# Nanobody variants against a Fusobacterium WG repeat-containing protein

The target is a WG repeat-containing protein from Fusobacterium.

Target sequence: MIKLLIALIMMTTTLFGGDFIKINNFIVEEVPIKRKLENHKIVRVVDGDQASIGLYGIVDSKNNFITKPNNMLIAIKSNYIYLVDIDYREGMMTKDGKWIGEMGVYNYKDKESQMYSELKDKTERDLIIIYKKDGRKFLYGYLNFDGKVQIPMIYDEVNFFSEDLAAVKLNGKWGYINKNGDKVIDFKYSKAGSFQKGEALVRLDGKEFYINKLGNKKAVKSFFRNRKQNISDFFYSIKHMLSSLWSENIKEK

Starting nanobody, numbered sequentially along the chain: EVQVVESGGGLVQPGGSLRLSCAASGFTDSVSNQNIAWYRQAPGNQHERVALILSNGGYNYPDSVKGRFTISRDNAKNTGYLQMNSLKSEDTAVYYCARVVFRFRTGPFESYWGQGTQVTVSS

Here is the predicted structure of the unmutated complex.
């Protein structure tokens, strides 16, 4: 009954210009998206091999898969496509279908942060935060949109680039680097924000104040407490817990 | 507090069937965001996912169990099921249920595991 009903829907839809498409052994439907892609479509598997029903893939203009149809999430952002497959591997792709990082090669920080959408003066080719595990800690660096590691994963914490500078933490202290990885402002702050309109909020010796891009102090301004640190701690805790508890819980049985 | 409890394991002959259950309690948020997965581990082997069902009803099986295992869910009872048919000796393992809450906008996912249930297929 259900297979006959699906077949009837597909037959009438195909004959009269419906949404279902046959690609290899899969029957797929196009997923409507707000941020339209010019030469690619997001598809969802609706029939075929029982192994993949309800998962997502990306196809080109000729309806060839450019990813396996095994993704749990495909998110289209302003500058890239972000993917998560059924093994929780992460991938990132340009909007024209070129890999920035293939599935499982990197881990990405703040994939859906409001920080991306609020940085108005960033260049079109801003750097992407990546990280790796190093013992009990994570180390952070930056990937460019050509898929090359532009700044090595050596920092304890990082922010996105804003106005050509990024706050980065090394050995417990914050400073600022440029897009080449060169130190611009020394590592001395306990907290450091992103530059906006030539100023960044920092904390030194229990006091918060603004600095310019040379690191020179400006007039004190009233300020609410920084909430970005809580978000970073949350992501670290969840990621670490997932990898550790899975292994230990299974072994105890 | 969140609890995940597997049941339905046991001893069965080759070619037999078992139905595993995965009951969960203590979730305060909607269960519609949960993925349910079954993993197994035999002595000396790595963990293997044998079934996945997404919150949207999508699913996946590896080739080793394709056509023999069926995952399902009952959201009203907050329970997942694994129907295992045509069981083979190589299906002998401890089977674990995992509940994964996937939150695209904030990035991380949360996982909750049961203690496992033994399945033994012996002639």
């Amino acid at each position: 009954m259900i297979k006959l009903l699906i077949a009837l829907i597909m037959m009438t839809t195909t004959l009269f210009g419906g949404d279902f498409i046959k690609i290899n052994n899969f029957i797929v439907e196009e997923v409507p998206i707000k941020r339209k892609l010019e030469n690619h479509k997001i598809v969802r598997v609706v029939d075929g091999d029982q192994a993949s029903i309800g998962l997502y893939g990306i196809v080109d203009s000729k309806n060839n898969f450019i990813t396996k149809p095994n993704n749990m999430l495909i998110a289209i952002k302003s500058n890239y496509i972000y993917l998560v497959d059924i093994d929780y591997r992460e991938g990132m792709m340009t909007k024209d279908g070129k890999w920035i990082g293939e599935m499982g090669v990197y881990n990405y920080k703040d994939k859906e942060s409001q920080m991306y959408s609020e940085l108005k003066d960033k260049t079109e080719r801003d750097l992407i935060i990546i990280y790796k595990k190093d013992g009990r800690k994570f180390l952070y660096g930056y990937l460019n949109f050509d898929g090359k590691v532009q700044i090595p994963m050596i920092y304890d914490e990082v922010n996105f680039f804003s106005e050509d500078l990024a706050a980065v933490k090394l050995n417990g202290k914050w400073g600022y680097i440029n897009k080449n990885g060169d130190k611009v402002i020394d590592f001395k702050y306990s907290k450091a924000g992103s530059f906006q309109k030539g100023e960044a909020l920092v904390r030194l010796d229990g006091k918060e104040f603004y600095i310019n891009k040379l690191g020179n102090k400006k007039a004190v301004k009233s300020f609410f407490r920084n909430r970005k640190q809580n978000i970073s701690d949350f992501f670290y805790s969840i990621k670490h817990m997932l990898s550790s508890l899975w292994s230990e819980n299974i072994k105890e049985k | 507090e969140v609890q995940v409890v597997e049941s339905g394991g046991g001893l069965v002959q080759p070619g037999g069937s078992l139905r595993l259950s995965c009951a969960a309690s203590g979730f305060t948020d909607s269960v519609s965001n949960q993925n349910i997965a079954w993993y197994r581990q035999a002595p000396g082997n790595q963990h293997e996912r044998v079934a996945l069902i997404l919150s949207n009803g999508g699913y996946n099986y590896p080739d080793s169990v394709k056509g023999r295992f069926t995952i399902s869910r009952d959201n009203a009872k907050n329970t997942g099921y694994l129907q295992m048919n045509s069981l083979k000796s190589e299906d002998t393992a401890v089977y674990y249920c995992a509940r994964v809450v996937f939150r695209f906008r904030t990035g991380p996912f949360e996982s909750y595991w049961g203690q496992g249930t033994q399945v033994t297929v012996s002639s």

All structures and binding outcomes described here are computed predictions, not assay measurements.

(1) The first candidate mutates the nanobody's Tyr59 to Gln in CDR2 and Arg105 to Lys in CDR3. Tyr59 rests against target Ile53 and shares a backbone hydrogen bond with it, while Arg105 only grazes target Glu112. The candidate ranks worse than the starting design, which remains the incumbent. It cannot be placed reliably on the target. Since Lys keeps the positive charge, losing the aromatic ring is the likelier cause.

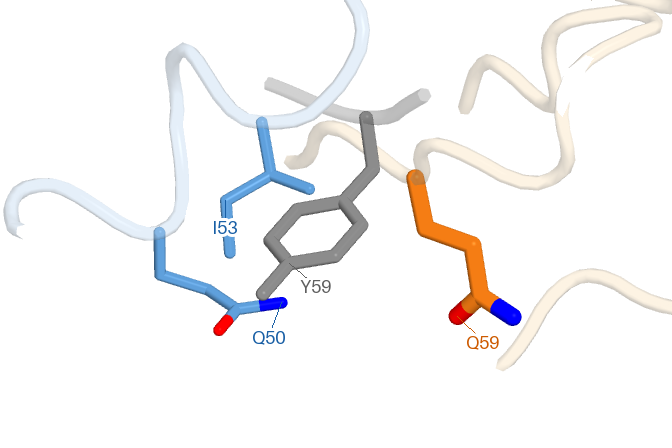
Tyr59 to Gln, with the old side chain in gray, the new one in orange, and target Gln50 and Ile53 in blue. Throughout, dashed lines are the polar contacts of just the one model drawn; the description keeps to bonds found in a majority of the models.

(2) This candidate changes Phe104 to Arg and Arg105 to Asn in CDR3. Phe104 lies against target Leu73, and Arg105 brushes target Glu112. The calculation disfavors the pair and yields no dependable pose. A charged side chain plausibly suits the hydrophobic Leu73 poorly, although the two mutations are not separated.

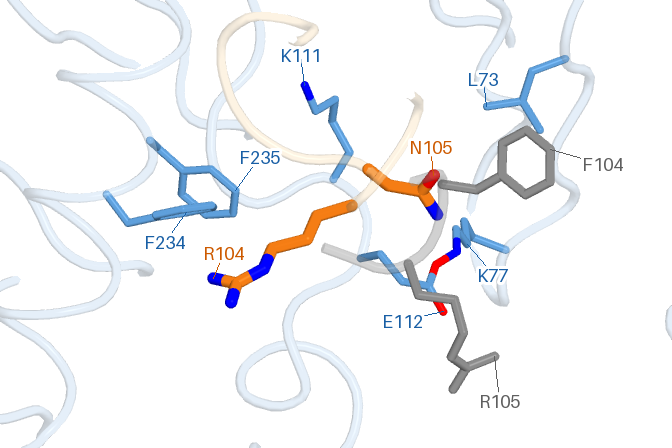
Phe104 to Arg and Arg105 to Asn, overlaid on the incumbent's pose, with target residues including Leu73 and Glu112.

(3) Tyr59 to Ile is combined with Arg105 to Gly, replacing the ring on target Ile53 and the side chain near target Glu112. The candidate ranks worse. Its placement is uncertain, so contacts cannot explain the result, though Ile may be a poor substitute for a flat ring.

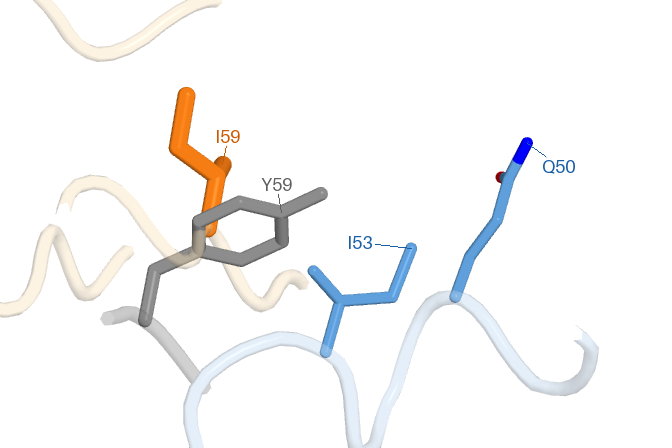
Tyr59 to Ile, with target Gln50 and Ile53.

(4) Ser111 to Arg alters a CDR3 residue that has no consistent contact with the target. The mutation is favored by the calculation, and this candidate becomes the incumbent. Arg111 lies against target Tyr88, the pose shifts, and binder Asn56 gains a hydrogen bond to target Asn249. The longer side chain probably reaches an aromatic surface that Ser cannot.

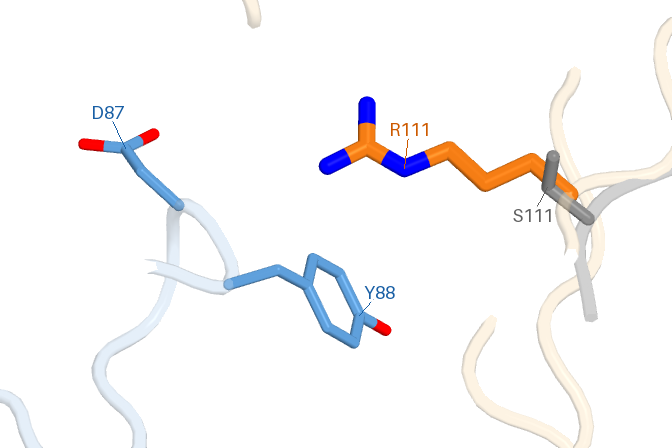
Ser111 to Arg, with target Asp87 and Tyr88 and the earlier binder overlaid on the new pose.

(5) The next mutations are Tyr59 to Thr and, in CDR3, Phe102 to Arg. In the incumbent, Tyr59 still pairs with target Ile53, while Phe102 only skims target Met72 and Glu248. The candidate ranks far worse, and no reliable pose emerges. Removing an aromatic side chain from each of two loops may cost too much nonpolar surface.

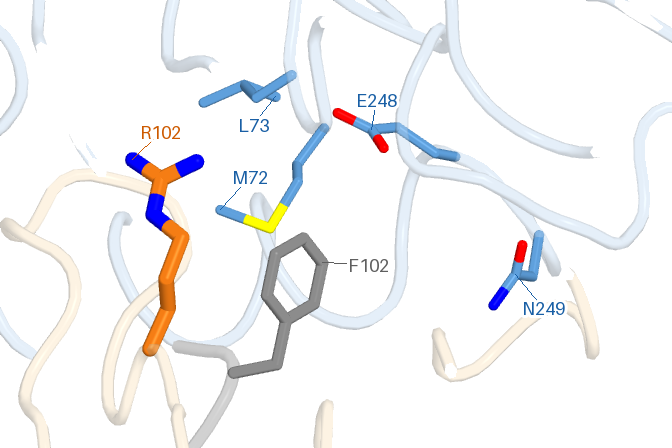
Phe102 to Arg, with target Met72, Leu73, Glu248 and Asn249.

(6) Phe104 to Pro is paired with Arg105 to Gly. The old residues now make only marginal contact with target Lys251 and Lys111, respectively. This candidate ranks far better and becomes the incumbent. In a shifted pose, Pro104 sits against target Leu73 and Tyr82, and the Gly105 backbone hydrogen-bonds to target Tyr82 and the backbone of target Asp110. Binder Tyr59 and Tyr61 gain packing around target Ala51, while binder Asn56 and Asn60 lose their bonds to target Asn249 and Ala51. Rigid Pro beside flexible Gly may allow a turn that brings the backbone close to the target. Gly105 also appears in candidate 3, so it does not guarantee a gain.

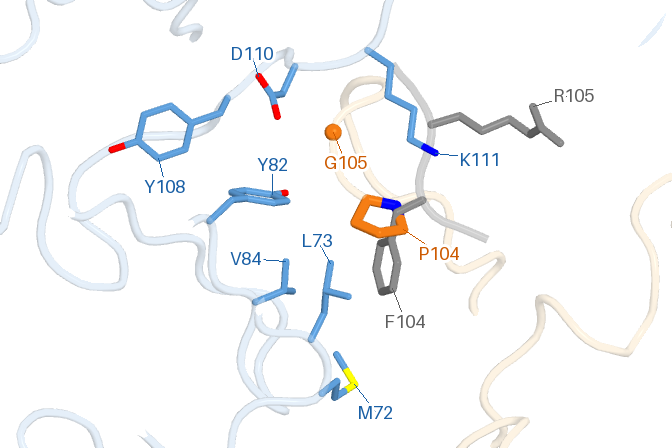
Phe104 to Pro and Arg105 to Gly, with target residues including Leu73, Tyr82 and Asp110.

(7) Val100 to Arg replaces a CDR3 side chain that rests on target Tyr88. The mutation is disfavored by the calculation. Arg100 keeps that contact, while binder Asn60 regains its bond to target Ala51 and binder Tyr59 loses contact with that residue. These changes do not clearly explain the result, but a long, charged side chain may fit here less well than a compact one.

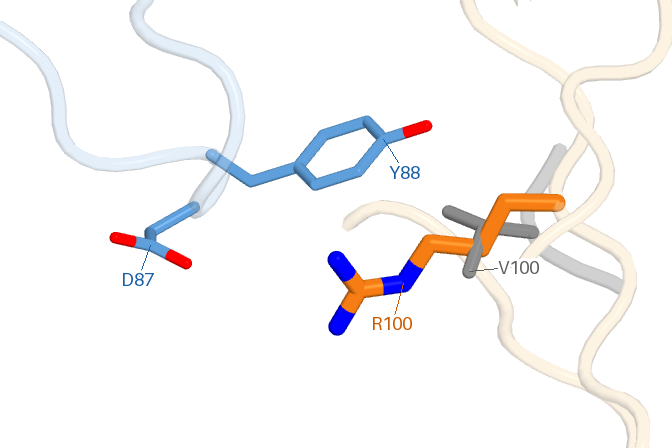
Val100 to Arg, with target Asp87 and Tyr88.

(8) This candidate carries Gly105 to Gln and Arg111 to Met. Gly105 bonds through its backbone to target Tyr82 and Asp110, whereas Arg111 now touches target Tyr88 only lightly. The pair ranks far worse. Met111 packs against Tyr88, but Gln105 merely grazes target Ser113. Binder Asn35 loses its hydrogen bond to target Tyr88, and binder Phe102 loses packing with target Met72 and Tyr88. A side chain at position 105 probably disrupts the loop's close approach.

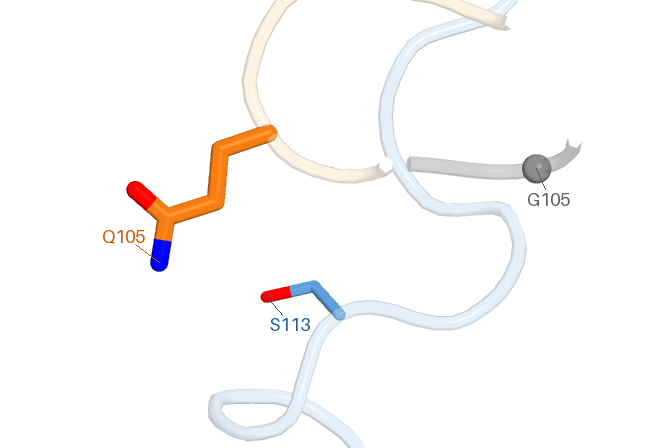
Gly105 to Gln, with target Ser113 and the incumbent overlaid on the candidate's pose.

(9) Asn35 to Phe in CDR1 accompanies Pro108 to Tyr in CDR3. Asn35 hydrogen-bonds to target Tyr88, and Pro108 nestles against target Tyr131 and Phe138. The calculation strongly disfavors the candidate and gives no trustworthy placement. Phe cannot make the side-chain hydrogen bonds of Asn, and Tyr lacks the compact rigidity of Pro, so either could be responsible.

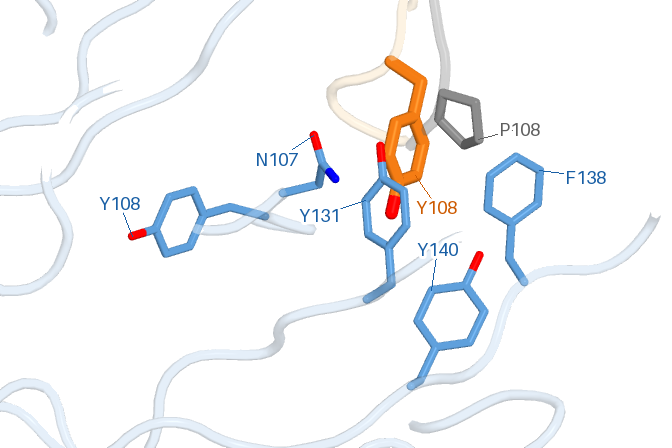
Pro108 to Tyr, overlaid on the incumbent's pose, with target residues including Tyr131, Phe138 and Tyr140.

(10) Tyr59 to Gln is now combined with Pro108 to Trp. Tyr59 lies along target Ala51, Ser52 and Ile53, and Pro108 meets target Tyr131 and Phe138. The result ranks far worse. The binder moves, leaving Gln59 in faint contact with target Gln50 and Ile53 and placing Trp108 against target Trp246 and Lys251. Hydrogen bonds from binder Arg49 to target Ile86 and from binder Tyr61 to target Ala51 disappear. Trp may be too large for the proline's site, and the missing Tyr ring may add to the cost.

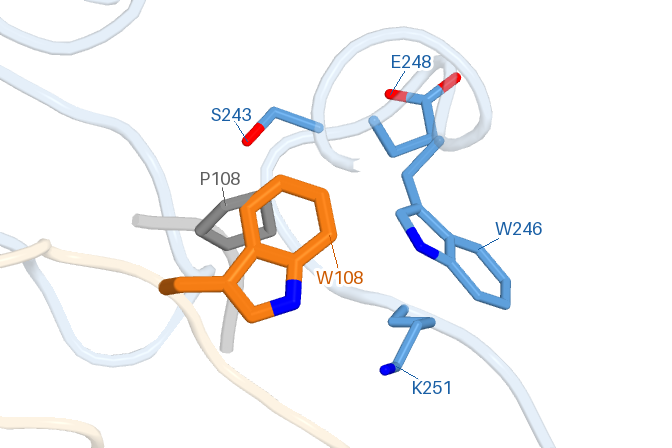
Pro108 to Trp, with target residues including Trp246 and Lys251 and the incumbent overlaid on the new pose.

(11) Leu54 to Ile in CDR2 comes with Pro104 to Leu. Leu54 contacts target Met72, and Pro104 contacts target Leu73 and Tyr82. The candidate is strongly disfavored. In an altered pose, Ile54 meets target Ile53 and Leu104 has no lasting partner. Binder Tyr39 and Tyr59 gain hydrogen bonds to target Asp87 and Asp49, but binder Arg49 and Tyr61 lose theirs. Proline's hold on loop shape may matter more than hydrophobicity, although Ile54 could also contribute.

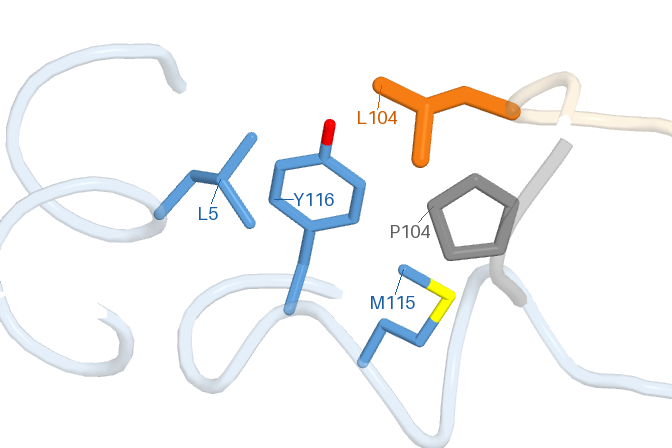
Pro104 to Leu, with target Leu5, Met115 and Tyr116 and the incumbent overlaid on the new pose.

(12) Two CDR3 glycines are mutated, Gly105 to Glu and Gly107 to Ser. The first bonds through its backbone to target Tyr82 and Asp110, the second to target Tyr131. This candidate ranks far worse. Those bonds give way to glancing contacts, Glu105 with target Lys109 and Ser107 with Tyr131, and binder Asn35 and Tyr59 also lose contacts. The loop may need backbone angles that Gly adopts most easily.

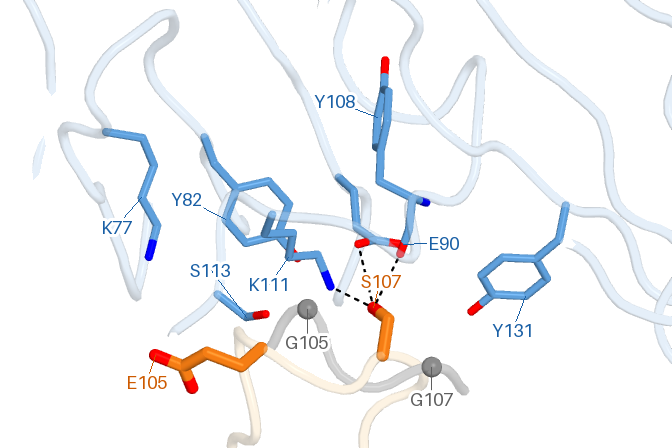
Gly105 to Glu and Gly107 to Ser, with target residues including Tyr82 and Tyr131.

(13) Asn60 to Phe in CDR2 is paired with Val100 to Thr. Asn60 lies against target Leu55 and Ile86, and Val100 against target Tyr88. The calculation favors the candidate, which becomes the incumbent. Both positions keep their partners, and Thr100 adds a hydrogen bond to Tyr88. Binder Lys66 gains contacts with target Asp49 and Gln50, while binder Tyr59 loses its packing against target Ala51. Phe plausibly suits its aliphatic neighbors, and Thr adds a hydroxyl at the size of Val, but neither can be credited alone.

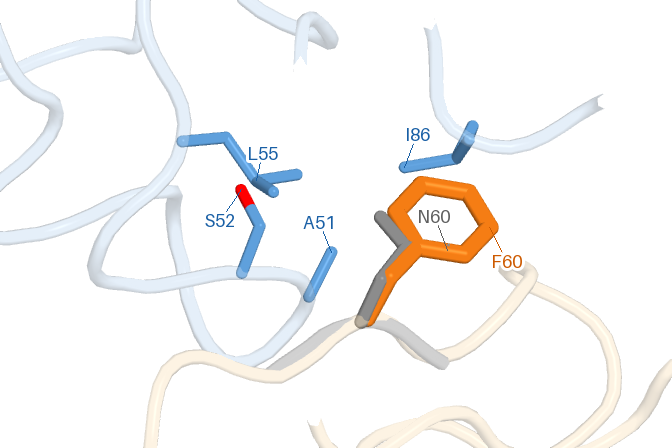
Asn60 to Phe, with target Ala51, Ser52, Leu55 and Ile86.

(14) Tyr59 to Thr is combined with Gly105 to Ser. Tyr59 covers target Ser52 and Ile53, and Gly105 bonds to target Tyr82 and Asp110. The candidate ranks far worse and has no well-defined pose. Even a small side chain may hinder the turn at 105, although the loss of the Tyr ring could equally account for the result.

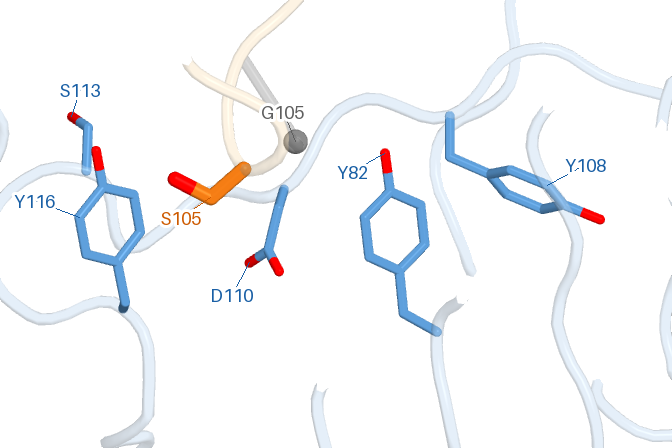
Gly105 to Ser, with target residues including Tyr82, Tyr108 and Asp110.

(15) Gly58 to His in CDR2 accompanies Thr106 to Ile in CDR3. Gly58 lightly touches target Ile53 and Gly54, and Thr106 leans on target Lys111. The pair is strongly disfavored by the calculation. The pose changes: His58 brushes target Gly54 and Tyr56, binder Ile106 and Gly105 bond to target Gln114, and binder Tyr59 and Arg49 lose their bonds to target Ile53 and Ile86. Added bulk at 58 may push CDR2 off the target strand, or Ile106 may redirect CDR3.

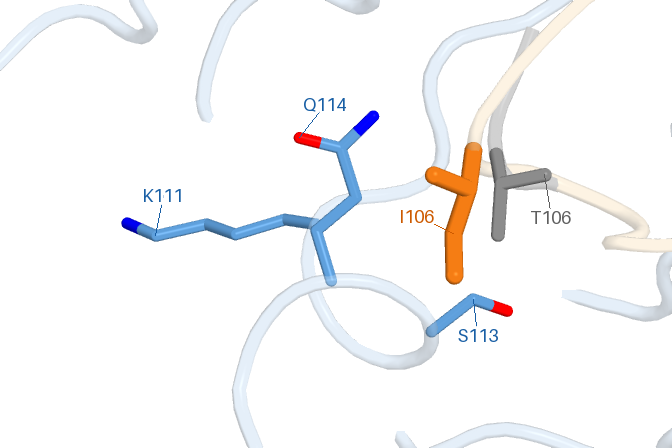
Thr106 to Ile, with target Lys111, Ser113 and Gln114.

Candidate 13 is the best overall. It carries Asn60 to Phe, Val100 to Thr, Phe104 to Pro, Arg105 to Gly and Ser111 to Arg, ranks far better than the start, and has a confidently predicted interface.

Final sequence: EVQVVESGGGLVQPGGSLRLSCAASGFTDSVSNQNIAWYRQAPGNQHERVALILSNGGYFYPDSVKGRFTISRDNAKNTGYLQMNSLKSEDTAVYYCARTVFRPGTGPFERYWGQGTQVTVSS

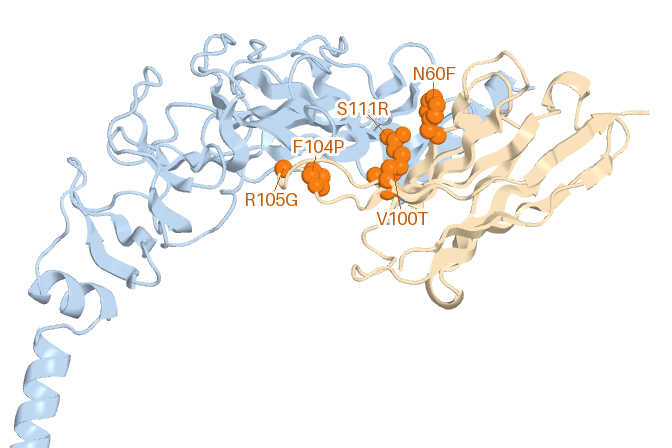
The final complex, with the target in pale blue, the binder in pale orange, and side chains that differ from the start as orange spheres.

The predictions favor a binder whose CDR3 lies close against the target's aromatic residues. Pro104 sits on target Leu73 and Tyr82, Pro108 sits on target Tyr131 and Phe138, and Gly105 and Gly107 supply backbone hydrogen bonds. Target Tyr88 takes hydrogen bonds from the binder's small, polar Asn35 and Thr100, and packing from its larger Phe102, Phe109 and Arg111.

In CDR2, the favored design pairs the backbones of Tyr59 and Tyr61 with target Ile53 and Ala51. Its hydrophobic Leu52, Leu54 and Phe60 cover target Ile86, Met72 and Leu55, and its framework Arg49 and Lys66 form salt bridges with target Asp87 and Asp49.

The predictions disfavor Arg at binder position 100. They also disfavor candidates that lose Tyr59, put Arg at 102 or 104, or replace these CDR3 prolines and glycines, though that evidence comes entirely from paired mutations.